# Antibody Fv variants against a Pseudoalteromonas MliC family protein

The target is an MliC family protein from an unclassified Pseudoalteromonas: MTKGLFLAIPAALILSACNELPKTQEGNAAINYHCDSGAVFSVRIDAESATLTLGLATHTLIGERAASGAKYSNEELTFWGKGDNSILMLNDETWQCQRSD

The starting Fv is: VH: QVQLVQSGAEVKKPGASVKVSCKGSGYTFTDYTIHWVRQAPGQRLEWIGEILPSSGTPRYNQKFKGRVTLTVDISASTAYMELSSLRSEDTAVYYCARADPFDPYFDIWGQGTLVTVSS VL: DVVMTQSPLSLPVTPGEPASISCRSSQSLVSLDGKNKLNWYLQKPGQSPQLLIYGASNRASGVPDRFSGSGSGTDFTLKISRVEAEDVGVYYCMQSLEDPFTFGQGTKVEIK

Co-folded model of the target and the binder:
Amino acid sequence: MTKGLFLAIPAALILSACNELPKTQEGNAAINYHCDSGAVFSVRIDAESATLTLGLATHTLIGERAASGAKYSNEELTFWGKGDNSILMLNDETWQCQRSD
Amino acid sequence: QVQLVQSGAEVKKPGASVKVSCKGSGYTFTDYTIHWVRQAPGQRLEWIGEILPSSGTPRYNQKFKGRVTLTVDISASTAYMELSSLRSEDTAVYYCARADPFDPYFDIWGQGTLVTVSS
Amino acid sequence: DVVMTQSPLSLPVTPGEPASISCRSSQSLVSLDGKNKLNWYLQKPGQSPQLLIYGASNRASGVPDRFSGSGSGTDFTLKISRVEAEDVGVYYCMQSLEDPFTFGQGTKVEIK
């Protein structure tokens, strides 16, 4: 049992997220990003949620409504992606990131 | 319906500070960045900086570093620009504008706030 | 800083005639995603600027189709196919690729 808790998310919160992010050929494949901070991270999106790996930490994120792009967050960080670009917000930092794969 | 409404005109003496407000309505305030731009009489537009309301993180034009502070009050859907150590050359109309966080073109502008700095 | 240079700086036009405004940047405005970070604004007399064109060629919502933008890299053009009296004002290009964002000098379009 290696998967953690799956959070239920209203379908309306997820619909805009799925339409605006680049899709991988294998569906749930990880998307890699390189940020202006020098950091790298990956994200795996599954409609209602996302799994974000930053360094050795893995974060489970819940979909949110956004006017543009797809937005996923938890108590620690927010991932906000559109096309090949993303914004990662954590603590008091905001990183501008670009898809690297 | 989407609009940015700024505070009224200000007259200041050199060395003082000014704080201009910019209230957004008709849209989700945390979905867009707020940018500040000024225009001295007869001059081109000049970018001052930006702030992302959802994080409170500002970015500044280096020309204004140390004199400008950008803040937000999310609960009031309001952004603020404070400019300190005012000089006569800071006399300008100050605009706020919103932009998509991923493509910073300014699709909605405030009405402008005239700041006059004179002895 | 990226320098934005507009020409002409003054453009008297007859209503119904075309107008063309050039904008040149000191470096390429093509982002890593292949898009041009060049935008056009109109400031009508006594008003705030308003967006006309973003991404070099995309008309903003509500902008009449007589306005068009073109160009790539360092050279960009705004065209008005038939100038109307309401089109008078100062036109600015802006680059949004590099901090600080910078504007051209402006092109004043006025009726002869």

The site combines target strand residues (Lys71, Thr78, Trp80 to Lys82, Asn85 to Ile87, Met89, Thr94, Gln96) with loop residues (Glu64, Arg65, Ala67, Ser68, Gly83, Asp84). Initially, CDR-H1 lies against Ala67, CDR-H2 meets Met89 and Thr94, CDR-H3 covers the area around Trp80, and CDR-L1 reaches Gln98.

Binder residues are labelled VH or VL and numbered sequentially along each chain; unlabelled residues are the target's. None of these binders has been made or assayed, so all structures and binding effects are predictions. The parent sequence is the best design at each step.

1. VH Ser55Asn, in CDR-H2, is predicted to bind worse than the start. The serine hydrogen-bonds to Thr94 and rests against Met89, while the asparagine variant cannot be placed reliably. A longer amide may not fit where the small hydroxyl does. Serine stays.

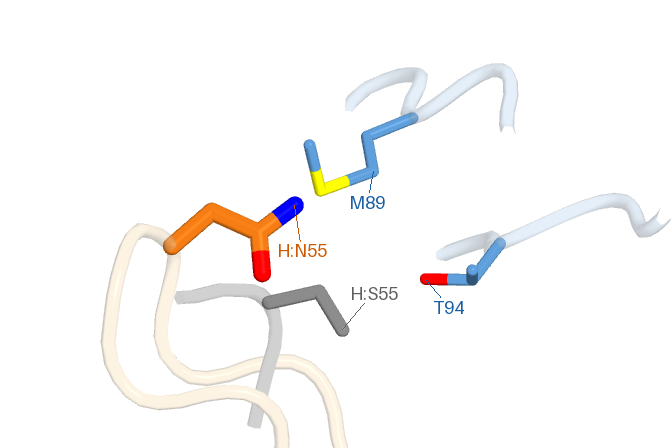
VH Ser55Asn beside Met89 and Thr94, with the old side chain gray, the new one orange and target residues blue. Only one of the repeated predictions is pictured each time, with dashes for its possible hydrogen bonds; the discussion ignores those that don't recur across predictions.

2. VH Ser54Leu (CDR-H2) with VL Asp33Glu (CDR-L1) scores above the parent sequence. Serine only grazes Trp80 and Met89, whereas leucine settles against both hydrophobic side chains. The aspartate hardly reaches Asn85 and Gln98; the longer glutamate hydrogen-bonds to Asn85 and the Asp84 backbone, despite that residue's like charge. VH Asp31 also gains a salt bridge to Lys71. Both edits carry forward, though their contributions cannot be separated.

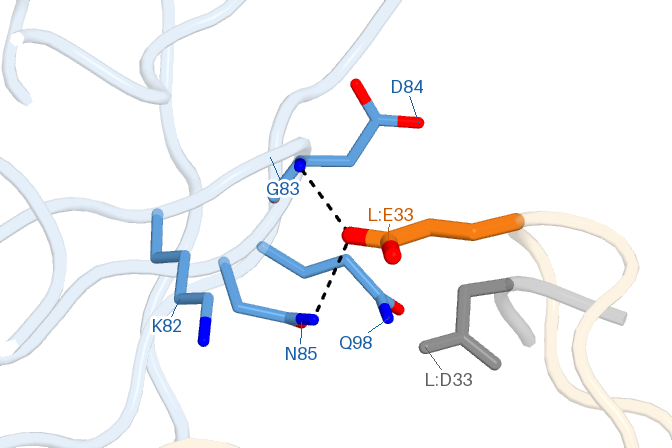
VL Asp33Glu with target Lys82, Gly83, Asp84, Asn85 and Gln98.

3. VH Thr28Gln (CDR-H1) with VH Phe102Asp (CDR-H3) has a strongly negative predicted effect and is dropped. The threonine only brushes Arg65, but the phenylalanine ring lies across Trp80, Gly81, Lys82, Asn85, Ser86 and Ile87. No dependable complex emerges. Replacing that broad ring with a small charged group is the likelier cause.

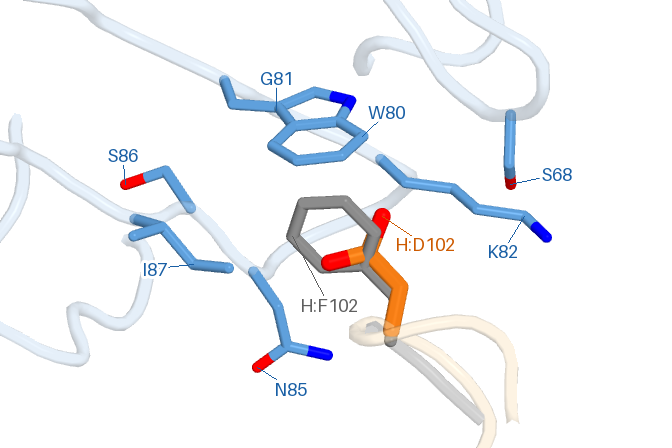
VH Phe102Asp overlaid on the parent's pose, near Trp80, Lys82 and Ile87.

4. VH Ser55Thr is predicted to be deleterious, so serine remains. Threonine keeps a hydroxyl that could bond to Thr94, yet its placement is uncertain. Together with the asparagine result, this suggests little spare room beside Met89 and Thr94.

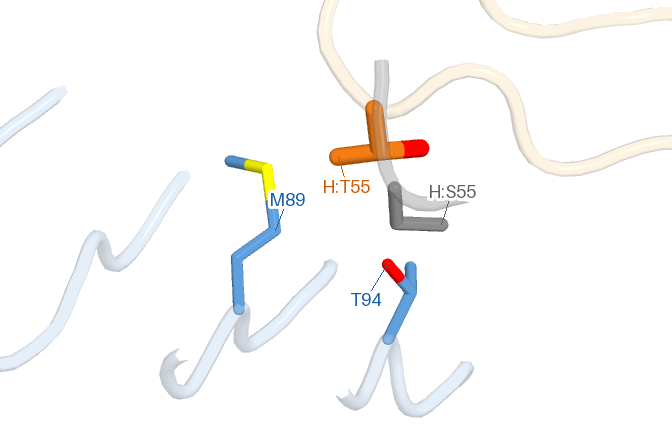
VH Ser55Thr next to target Met89 and Thr94.

5. VH Asp31Met (CDR-H1) with VH Asp100Thr (CDR-H3) scores far below the parent sequence, which stands. VH Asp31 pairs with Lys71 and hydrogen-bonds to the Ala67 backbone, while VH Asp100 pairs with Lys82 and hydrogen-bonds to Ser68. The new contacts are unresolved, but neutral side chains cannot form either salt bridge, which probably matters.

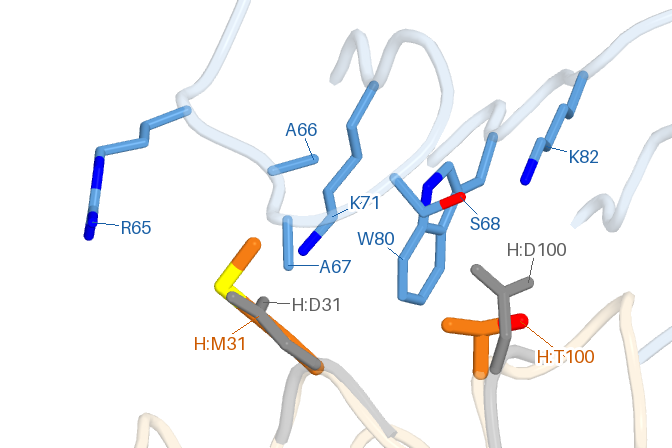
VH Asp31Met and VH Asp100Thr superimposed on the parent's pose, with Ala67, Ser68, Lys71 and Lys82.

6. For VH Tyr32Glu, in CDR-H1, the predicted effect is negative, and the edit is discarded. Tyrosine touches Ala67, and the glutamate variant has no trustworthy geometry. An extra charge beside VH Asp31 may be unwelcome, but the contacts do not settle the cause.

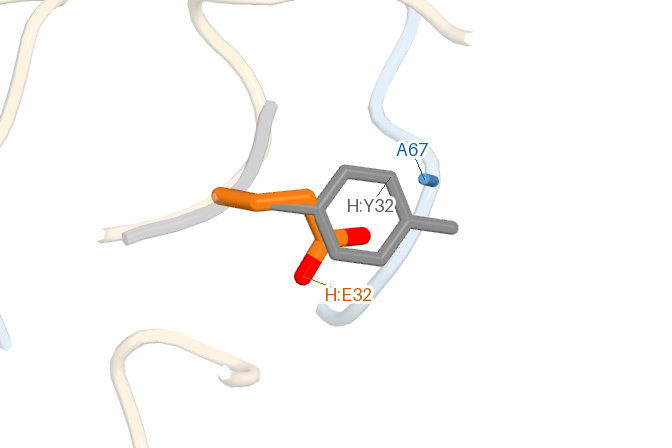
VH Tyr32Glu beside target Ala67.

7. VH Asp31Arg is predicted to bind much worse. The binding mode becomes unclear, but reversing the charge plausibly turns attraction to Lys71 into repulsion, with Arg65 also nearby. Arginine's bulk could also disturb the hydrogen bond to Ala67. Aspartate is retained.

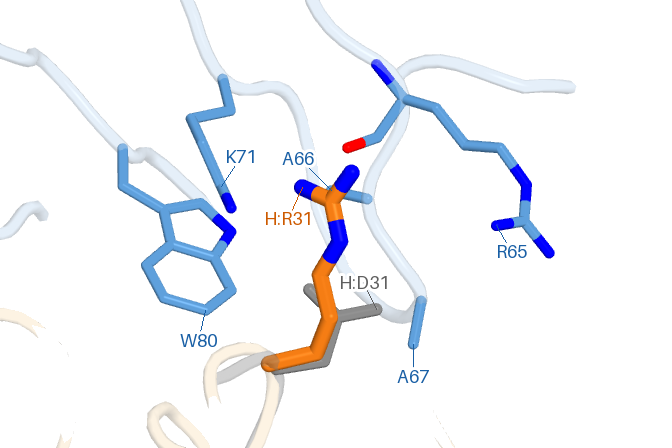
VH Asp31Arg placed on the parent's pose, among Arg65, Ala67 and Lys71.

8. VH Leu54Ala with VH Phe102Val is predicted to be strongly deleterious, and neither is kept. Both original residues contact Trp80, with leucine also reaching Met89 and phenylalanine Ile87. The variant lacks a convincing bound structure. Its replacements are still hydrophobic but smaller, so size or shape seems to matter at one or both positions.

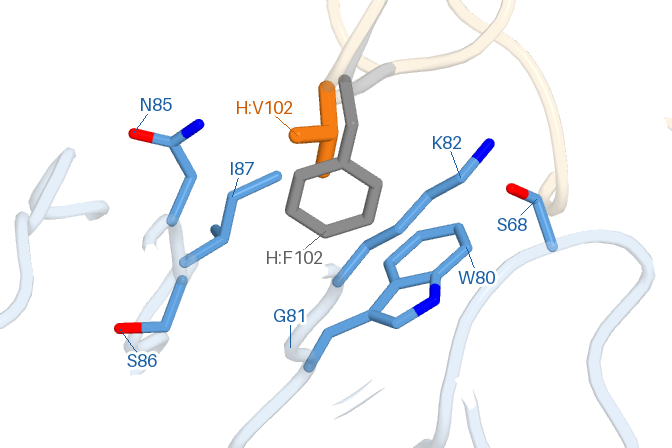
VH Phe102Val overlaid on the parent's pose, with Trp80, Gly81, Lys82 and Ile87.

9. VH Asp31Ser with VH Asp100Gln scores far below the parent sequence and is set aside. Both replacements can hydrogen-bond, though neither can be positioned with confidence. As in variant 5, the charges facing Lys71 and Lys82 vanish together, suggesting that polarity alone cannot replace this pair of acids.

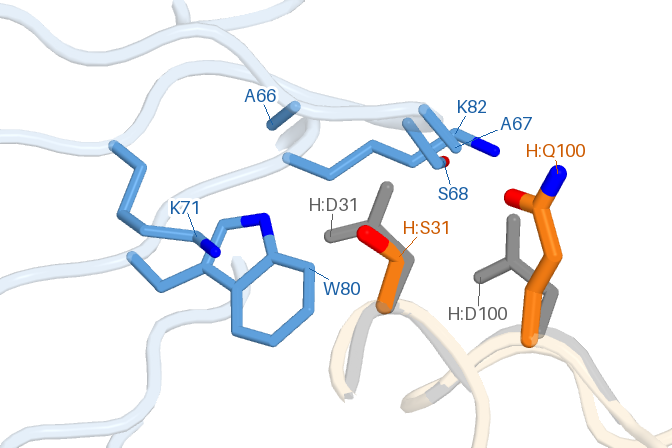
VH Asp31Ser and VH Asp100Gln mapped onto the parent's pose, near Ala67, Ser68, Lys71 and Lys82.

10. VH Thr57Ala, in CDR-H2, is predicted to be beneficial and joins the parent sequence. Threonine both touches and hydrogen-bonds to Thr94; alanine keeps only the packing. That bond appears dispensable, although the contacts do not explain the gain.

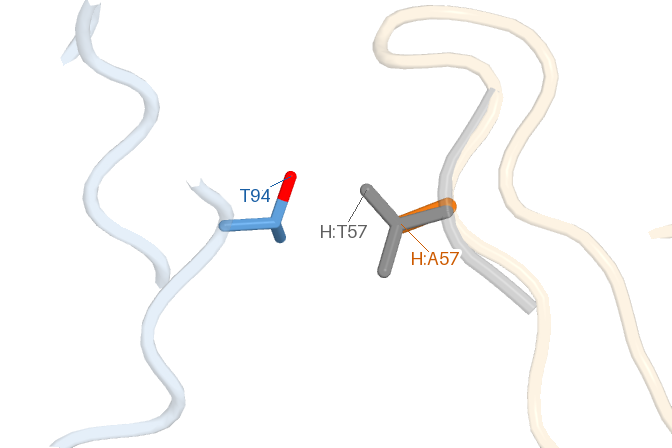
VH Thr57Ala beside target Thr94.

11. VL Leu32Ser, in CDR-L1, has a positive predicted effect and carries forward. By now leucine makes only glancing contact with Gln98, whereas serine hydrogen-bonds to it. VL Glu33 also gains contact with Gly83. A small hydroxyl probably suits this polar edge better than a hydrocarbon chain.

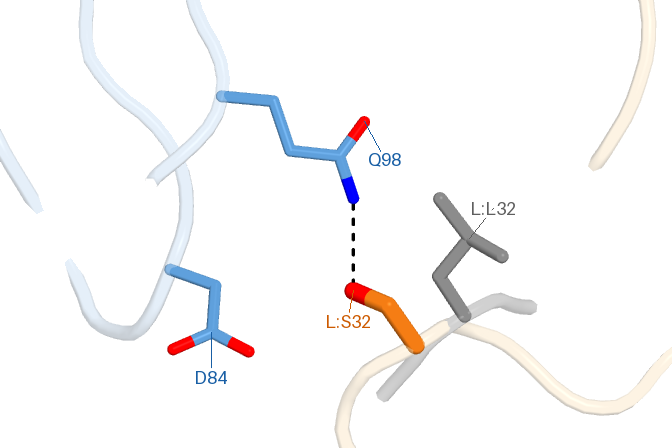
VL Leu32Ser with target Asp84 and Gln98.

12. VH Pro101Leu, in CDR-H3, is predicted to bind much worse, so proline stays. Leucine keeps the Trp80 contact and adds Ile87, but other residues pay for it. VH Leu52 loses Ile87, VH Asp100 loses its salt bridge to Lys82, and VH Asp31 loses its hydrogen bond to Ala67. Proline may hold the loop in a shape that supports the wider interface.

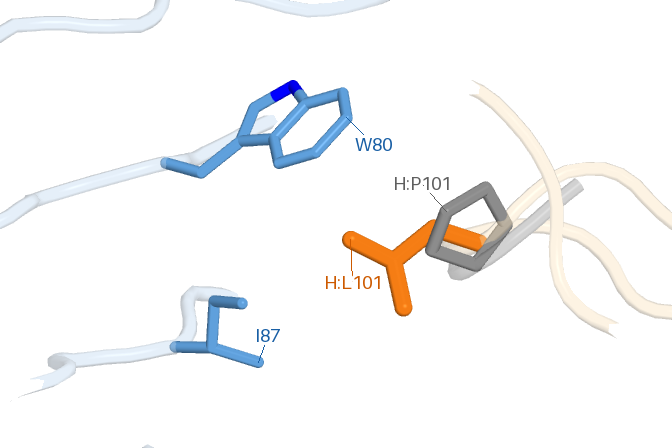
VH Pro101Leu near target Trp80 and Ile87.

13. VH Phe102Ser scores far below the parent sequence and is not adopted. No reliable arrangement is found, and serine is presumably too small to cover the patch from Trp80 to Ile87. This single edit isolates the ring's importance and fits the aspartate and valine results.

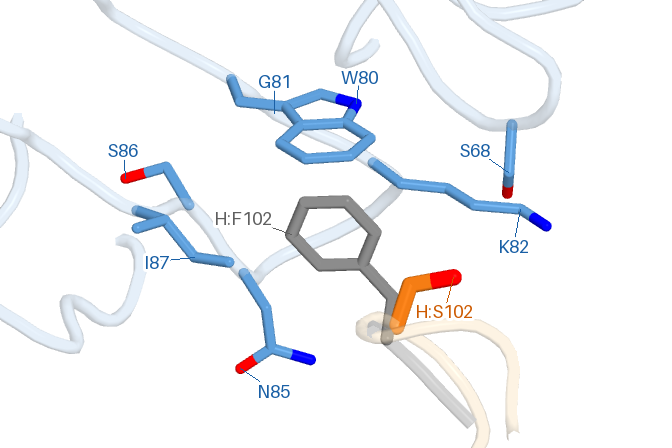
VH Phe102Ser superimposed on the parent's pose, with Trp80, Lys82, Asn85 and Ile87.

14. For VH Ser55Ile with VH Asp100Glu, the predicted effect is strongly negative; both are dropped. The new contacts are uncertain. Isoleucine removes the hydroxyl that bonds to Thr94 and adds bulk. Glutamate keeps the charge but may overreach Ser68 and Lys82. Either edit could account for the loss.

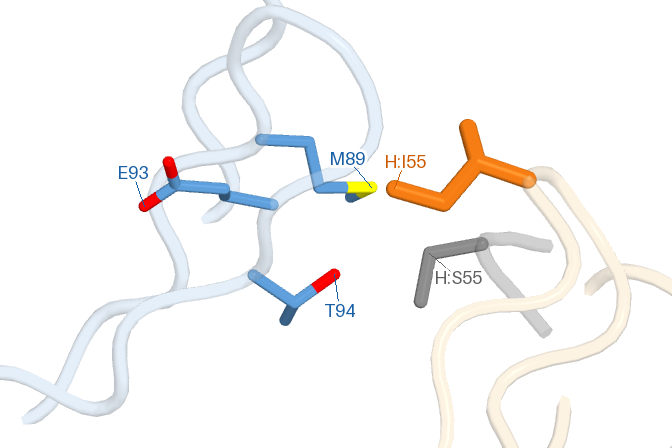
VH Ser55Ile beside target Met89, Glu93 and Thr94.

15. VH Tyr32His with VH Leu54Tyr is predicted to bind better, and both are kept. Histidine gives up the Ala67 contact and finds no lasting partner. The new tyrosine retains Trp80 and Met89, extends to Lys71 and Thr78, and hydrogen-bonds to Glu64. Meanwhile, VH Asp31 loses its hydrogen bond to Ala67, and VH Ser55 its packing against Thr94. The tyrosine's wider reach plausibly outweighs these losses, though neither edit is tested alone.

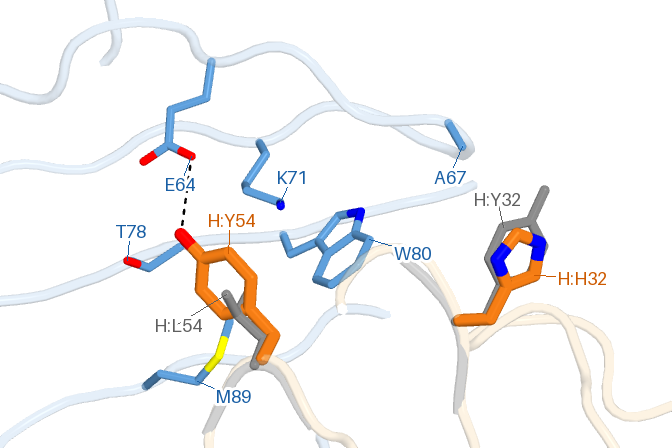
VH Leu54Tyr and VH Tyr32His with Glu64, Ala67, Lys71, Thr78, Trp80 and Met89.

Variant 15 is the best overall and is predicted to bind far better than the start. It carries VH Tyr32His, VH Ser54Tyr, VH Thr57Ala, VL Leu32Ser and VL Asp33Glu.

Its sequence is: VH: QVQLVQSGAEVKKPGASVKVSCKGSGYTFTDHTIHWVRQAPGQRLEWIGEILPYSGAPRYNQKFKGRVTLTVDISASTAYMELSSLRSEDTAVYYCARADPFDPYFDIWGQGTLVTVSS VL: DVVMTQSPLSLPVTPGEPASISCRSSQSLVSSEGKNKLNWYLQKPGQSPQLLIYGASNRASGVPDRFSGSGSGTDFTLKISRVEAEDVGVYYCMQSLEDPFTFGQGTKVEIK

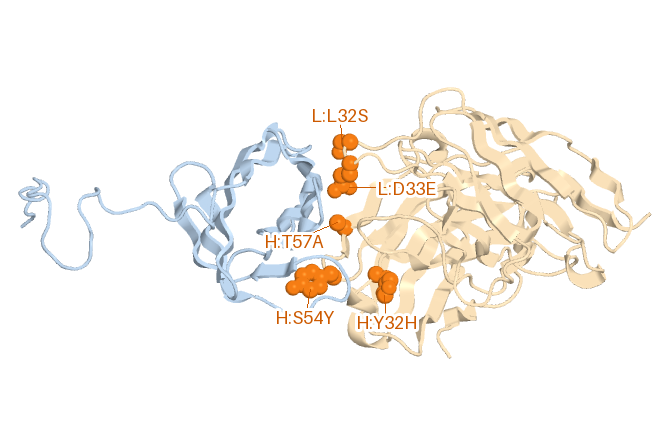
The final complex, with the target pale blue, the binder pale orange and side chains that differ from the start as orange spheres.

For this target, the predictions favor covering the surface around Trp80 with rings: VH Phe102, VH Pro101 and probably VH Tyr54, with VH Leu52 against Ile87. They also favor aspartates at VH 31 and VH 100, near the target's basic residues. Exact partners shift: in the final model, VH Asp31 pairs with Arg65, and VH Asp100 keeps only its hydrogen bond to Ser68.

Small side chains are preferred around this core: VH Ser55 and VH Ala57 beside Thr94, and VL Ser32, which ends up hydrogen-bonded to Asp84. VL Glu33 is long enough to reach the backbone of that same loop. The predictions argue against shrinking VH Phe102, putting leucine at VH 101, enlarging VH Ser55, neutralizing both aspartates, or placing arginine at VH 31 or glutamate at VH 32.